An antibody Fv against a Methanosarcinales TIR domain-containing protein

The target, a TIR domain-containing protein from unclassified Methanosarcinales: MNKNLDAKVFAEKLKKLTSKNEVERRFKVFISHNSKDDAIACQLRNLLVVIPEMDVILDVCSFEVGEPLPERIVGDIKGCDCFVVFLTKNAEKSGWVNQEIGVAINADIKIIPIVEEGVCLALLEGRKYISLECGEAILDAFRTICDYHTKYENEW

The starting Fv: VH: QVQLQESGPGLVKPSETLSVTCTVSGGSVGTLGQVWGWIRQPPGKGLEWIGSIYNSVLPYYNPSLKSRVTISVDTSKNQFSLKLSSVTAADTAVYYCARAEVAYDDEHPTRAIPFWAHWGQGTLVTVSS VL: DIQMTQSPSTLSASVGDSVTITCRASQSISSYLAWYQQKPGKAPKLLIYKASSLQSGVPSRFSGSGSGTEFTLTISSLQPDDFATYYCQQSLRYPWTFGQGTKLEIK

Antibody residues here carry HC or LC, for heavy or light chain, numbered sequentially along each; unlabelled residues are the target's. The site centred on a hydrophobic stretch from Leu47 to Pro52, flanked by a helix bearing Phe142 and Cys146 and by the charged Glu24, Arg26, Glu53 and Asp55. All structures were computed, and every effect came from comparing predicted interfaces rather than from measurement.

We begin with HC Leu32Thr + LC Leu92Tyr. The first leucine had rested against Leu47, while the second only grazed Glu24, Arg26 and Glu53. The variant was predicted to bind far worse than the start, and no reliable pose emerged. A polar threonine may have suited Leu47 poorly, but the two replacements were not separated.

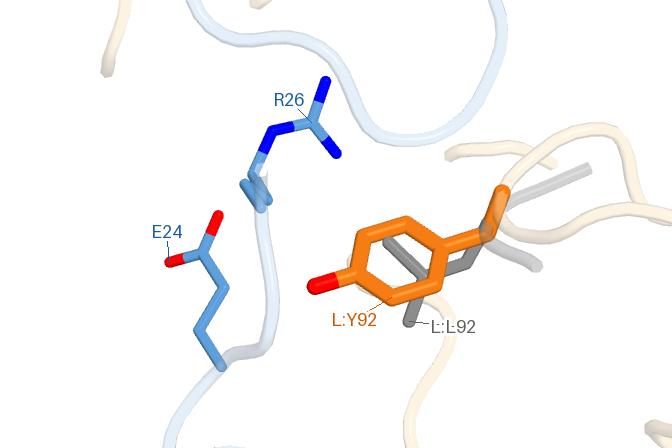
LC Leu92Tyr near target Glu24 and Arg26, with the old side chain gray, the new one orange and target residues blue. Dashes in these pictures mark polar contacts in a single prediction; only those that persist from model to model count as bonds in the text.

Next came HC Leu58Phe + HC Pro114Val. The leucine had touched Cys146, and the proline had no stable partner. Predicted binding went up sharply, and this became the parent sequence, the best so far and the base for further replacements. HC Phe58 lay across Phe142, Arg143, Cys146, Asp147 and Thr150, HC Val114 reached Val50, and HC Val57 joined in at Leu139 and Phe142. The broad ring plausibly covered the helix better than leucine, though either replacement could have contributed.

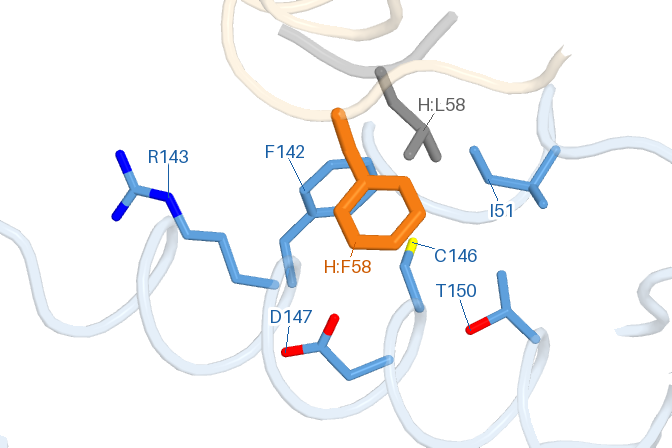
HC Leu58Phe with target Ile51, Phe142, Arg143, Cys146, Asp147 and Thr150.

HC Glu107Asp shortened an acidic CDR-H3 residue that had no lasting target contact. With it in the sequence, computed affinity was essentially unchanged, and the parent sequence stood. The aspartate found no partner either.

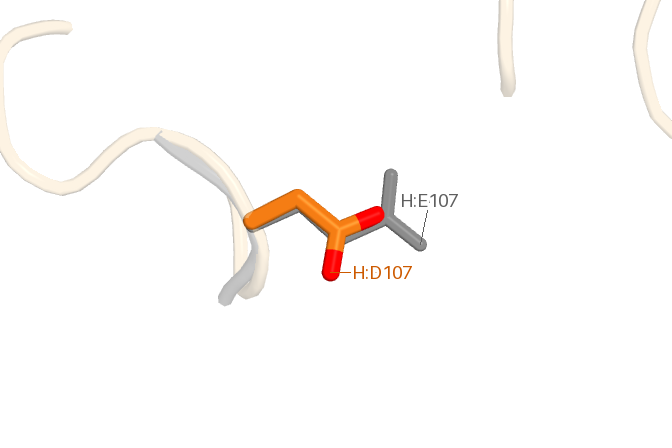
HC Glu107Asp, with no target residue close enough to draw.

HC Glu107Ser removed the charge from that same unengaged position. The variant's predicted affinity stayed about level with the parent sequence, which was retained. Serine also stayed clear of the target, suggesting that charge mattered little here.

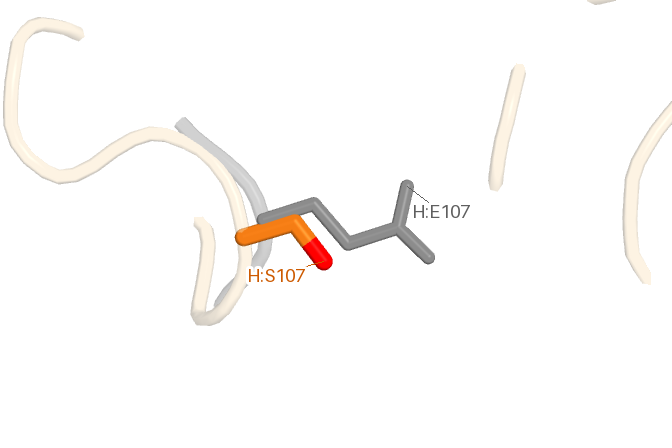
HC Glu107Ser, with no target residue in drawing range.

The next trial combined HC Tyr54Arg + HC Asn55Asp + HC Thr110Arg + HC Arg111Leu. The tyrosine had covered Val50, Ile51 and Pro52, and the asparagine had hydrogen-bonded to the Leu47 backbone. The threonine had hydrogen-bonded to Asp55 and Val56, and the arginine had formed a salt bridge with Asp55. This variant was predicted to bind far worse and was dropped. It could not be placed with confidence. Putting charges against a hydrophobic patch while removing a salt bridge was probably costly, although no single replacement could be blamed.

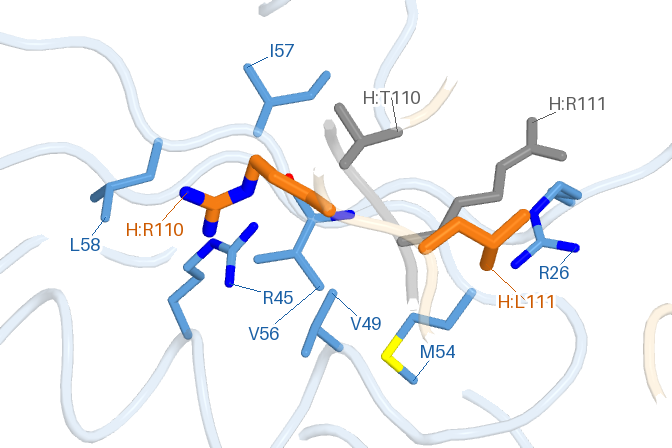
HC Thr110Arg + HC Arg111Leu laid onto the earlier pose, with target residues including Arg26, Arg45, Val49 and Val56.

HC Thr110Asn was tried alone, replacing the threonine that had lain against Asp55, Val56 and Ile57. Predicted binding went up, making this the new parent sequence. The asparagine traded those contacts for a hydrogen bond to Arg45, whose guanidinium group is a natural partner for an amide oxygen. That bond may explain the gain, though only tentatively, since CDR-H3 also lost some packing on Val49 and Val50.

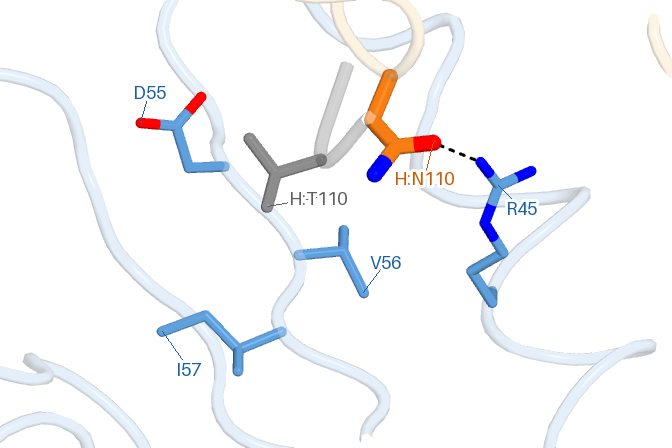
HC Thr110Asn with target Arg45, Asp55, Val56 and Ile57.

HC Leu32Val trimmed a side chain that was touching Leu47. Once it was in, modelled affinity was much the same, so the parent sequence remained. Valine still reached Leu47, and the smaller hydrophobic group apparently sufficed.

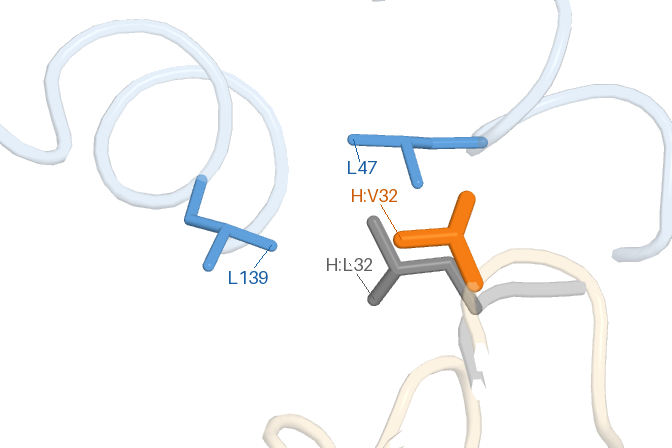
HC Leu32Val beside target Leu47 and Leu139.

Then came HC Leu32Val + LC Leu92Tyr + LC Tyr94Met + LC Trp96Gln. HC Leu32 had met Leu47, and LC Leu92 had skimmed Arg26, Pro52 and Glu53. Both aromatic residues had leaned on Pro52, with LC Tyr94 also making a backbone hydrogen bond to Glu53. Predicted affinity rose above that of the parent sequence, and all four were carried forward. HC Val32 and LC Met94 preserved their predecessors' contacts, LC Tyr92 brushed Val23, Glu24 and Glu53, and LC Gln96 had no steady partner. Because the valine alone had been neutral, the gain probably involved the light chain, but the contacts did not show how.

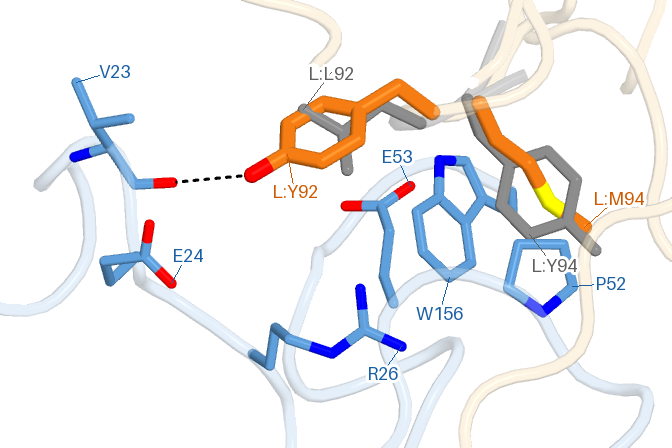
LC Tyr94Met + LC Leu92Tyr with target Val23, Glu24, Arg26, Pro52, Glu53 and Trp156.

HC Glu107Asp returned in this new background, where the glutamate still had no partner. The variant was predicted to bind about as well and was set aside. Aspartate again made no stable contact, and HC Val35 slipped off Val50 at no evident cost.

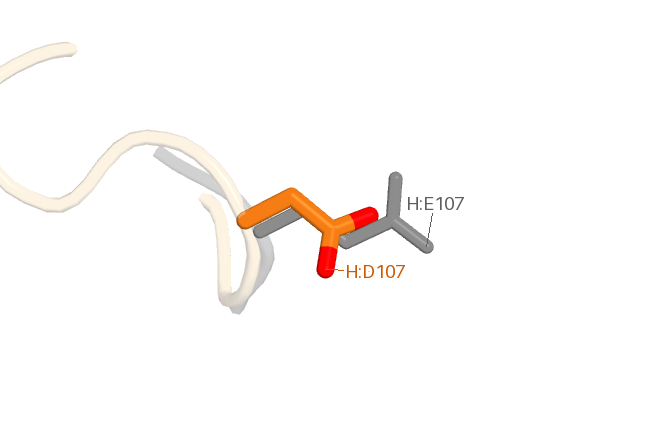
HC Glu107Asp, without any target residue near enough to show.

HC Thr31Ser took a methyl group from a CDR-H1 residue with no regular target contact. Computed binding stayed put, as did the parent sequence. The serine was equally unengaged, so the methyl had presumably offered the interface little.

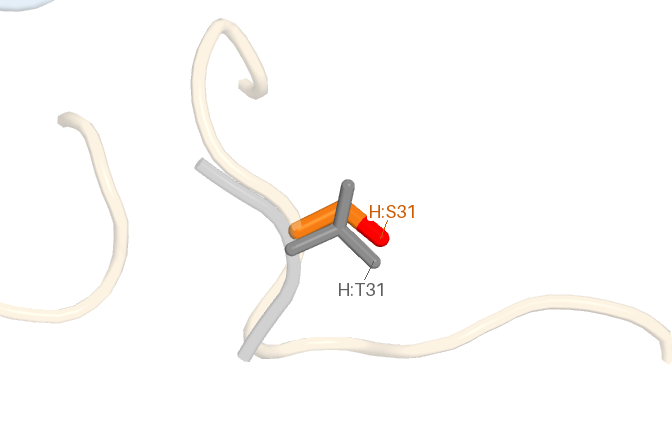
HC Thr31Ser, with no target residue close enough to appear.

HC Phe58Leu + LC Gln96Trp restored two starting residues. The phenylalanine had spanned the helix from Phe142 to Thr150, whereas the glutamine had been free of the target. With both in place, predicted affinity was far lower, and the pair was discarded. HC Leu58 reached only Phe142 and Cys146, neighbouring HC Val57 and HC Tyr60 lost helix contacts, and LC Trp96 gained no foothold. Together with the earlier gain, this pointed toward the phenylalanine, although it was never changed alone.

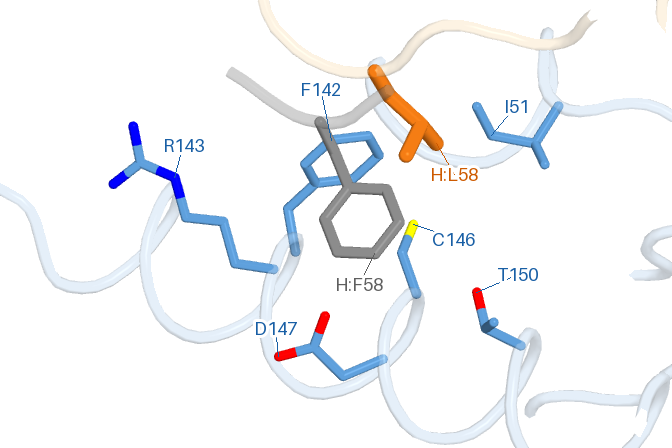
HC Phe58Leu with target Ile51, Phe142, Arg143, Cys146, Asp147 and Thr150.

HC Gly30Ser added a small side chain where glycine had made no lasting contact. The variant's expected affinity stayed roughly level with the parent sequence, which was kept. Serine did not engage the target either, and the loop seemed to tolerate it.

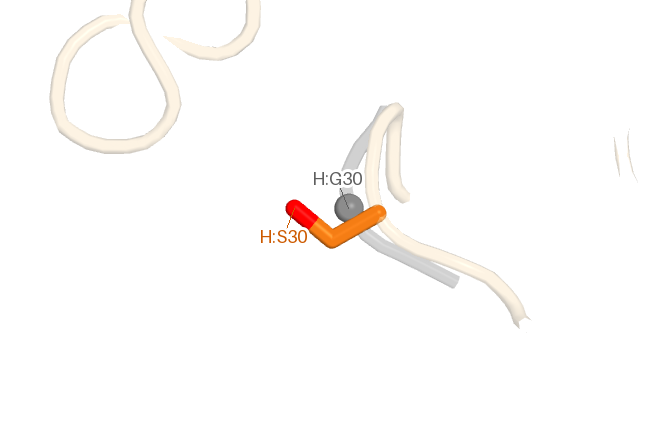
HC Gly30Ser, with no target residue within drawing distance.

Another trial joined HC Gly33Val + HC Tyr54Met + HC Arg111Val + LC Arg93Thr. The glycine had grazed Val50, and the tyrosine had covered Val50 through Pro52. HC Arg111 had formed salt bridges with Glu24 and Asp55, and LC Arg93 with Glu53. The variant was predicted to bind far worse and went no further. The pose shifted, with HC Val33 meeting Leu47 and HC Met54 touching Leu47, Val50, Ile51 and Phe142. The salt bridges vanished, as did the hydrogen bond from HC Asn55 to Leu47. New hydrophobic packing apparently could not make up for those polar anchors, though the individual effects were unresolved.

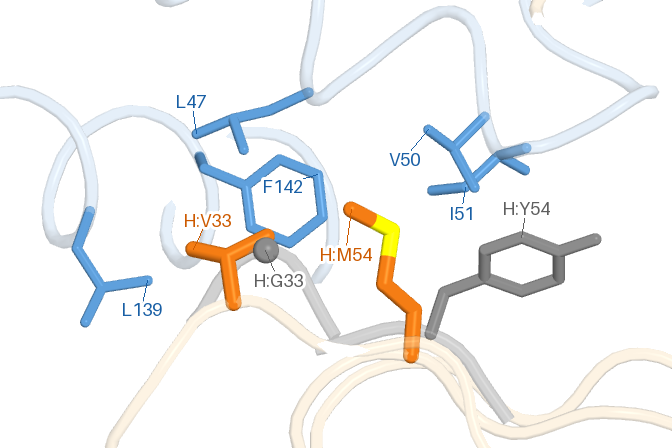
HC Tyr54Met + HC Gly33Val, with the old binder laid onto the new pose, beside target Leu47, Val50, Ile51, Leu139 and Phe142.

HC Asn55Leu + LC Arg93Lys altered the hydrogen-bond donor to the Leu47 backbone and the salt-bridge partner of Glu53. Predicted binding went down, and the parent sequence held. Leucine still packed against Leu47 and Phe142, but its side chain cannot hydrogen-bond, and lysine touched Glu53 without forming the bridge. Either loss might have outweighed a new hydrogen bond from LC Tyr92 to Glu24.

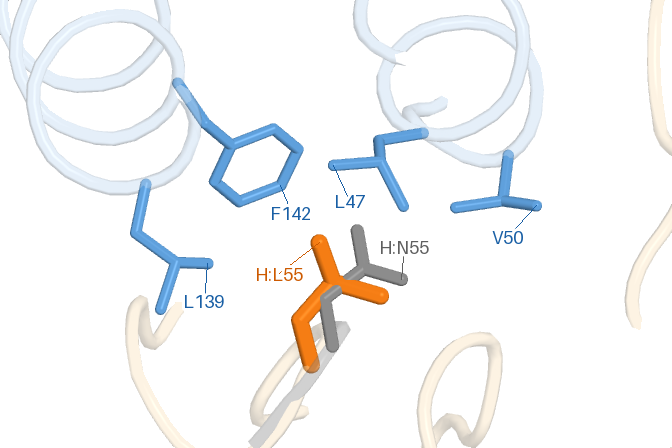
HC Asn55Leu with target Leu47, Val50, Leu139 and Phe142.

HC Trp116Phe shrank an aromatic residue that had no consistent target contact. With the smaller ring, computed affinity was about the same, and the replacement was not adopted. Phenylalanine likewise stayed out of the interface, which probably explains the indifference.

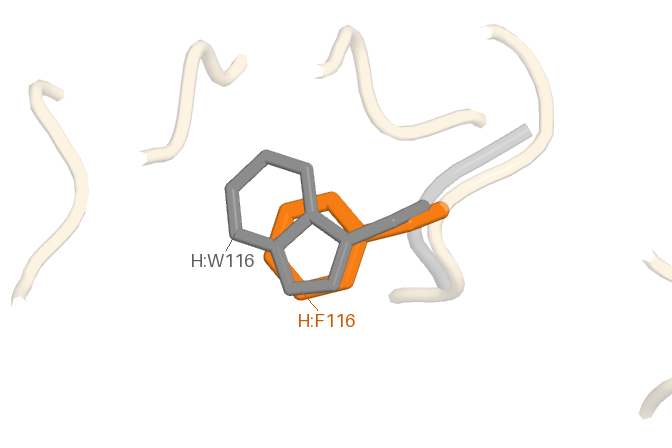
HC Trp116Phe, with no target residue near enough to draw.

HC Tyr60Lys replaced a ring that had packed against Ile51, Cys146, His149 and Thr150 and hydrogen-bonded to His149. Predicted affinity sank below that of the parent sequence, so the tyrosine stayed. Lysine formed a salt bridge with Glu153 but gave up those contacts, and HC Phe58 lost Asp147 and Thr150. One ion pair was probably poor compensation for a well-seated aromatic ring.

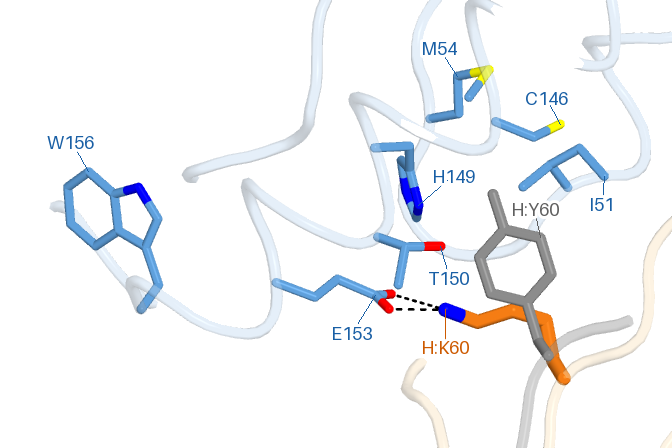
HC Tyr60Lys with target residues including Ile51, Cys146, His149, Thr150 and Glu153.

The best design overall, predicted to bind far better than the start and with a confidently modelled interface, carried HC Leu32Val + HC Leu58Phe + HC Thr110Asn + HC Pro114Val + LC Leu92Tyr + LC Tyr94Met + LC Trp96Gln.

Its sequence: VH: QVQLQESGPGLVKPSETLSVTCTVSGGSVGTVGQVWGWIRQPPGKGLEWIGSIYNSVFPYYNPSLKSRVTISVDTSKNQFSLKLSSVTAADTAVYYCARAEVAYDDEHPNRAIVFWAHWGQGTLVTVSS VL: DIQMTQSPSTLSASVGDSVTITCRASQSISSYLAWYQQKPGKAPKLLIYKASSLQSGVPSRFSGSGSGTEFTLTISSLQPDDFATYYCQQSYRMPQTFGQGTKLEIK

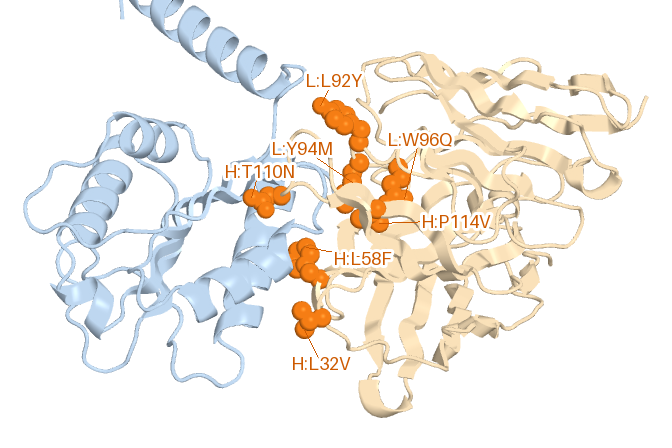
The whole final complex, with the target pale blue, the binder pale orange and side chains that differ from the start as orange spheres.

So what did this target want? The predictions favored aromatic rings at HC 58 and HC 60 along the helix from Phe142 to Thr150, with HC Val57 alongside. The hydrophobic stretch was covered by leucine or valine at HC 32, tyrosine at HC 54 and methionine at LC 94. Around that packing, the favored polar partners were HC Asn55 for the Leu47 backbone, HC Asn110 for Arg45, HC Arg111 for Glu24 and Asp55, and LC Arg93 for Glu53, although only HC Asn110 was tested alone.

The replacements tried at HC 30, 31, 107 and 116 offered little. The predictions argued against trading the HC 60 ring for a charge and, from combined replacements only, against shrinking HC 58, putting polar or charged groups on the hydrophobic stretch, or giving up its surrounding hydrogen bonds and salt bridges.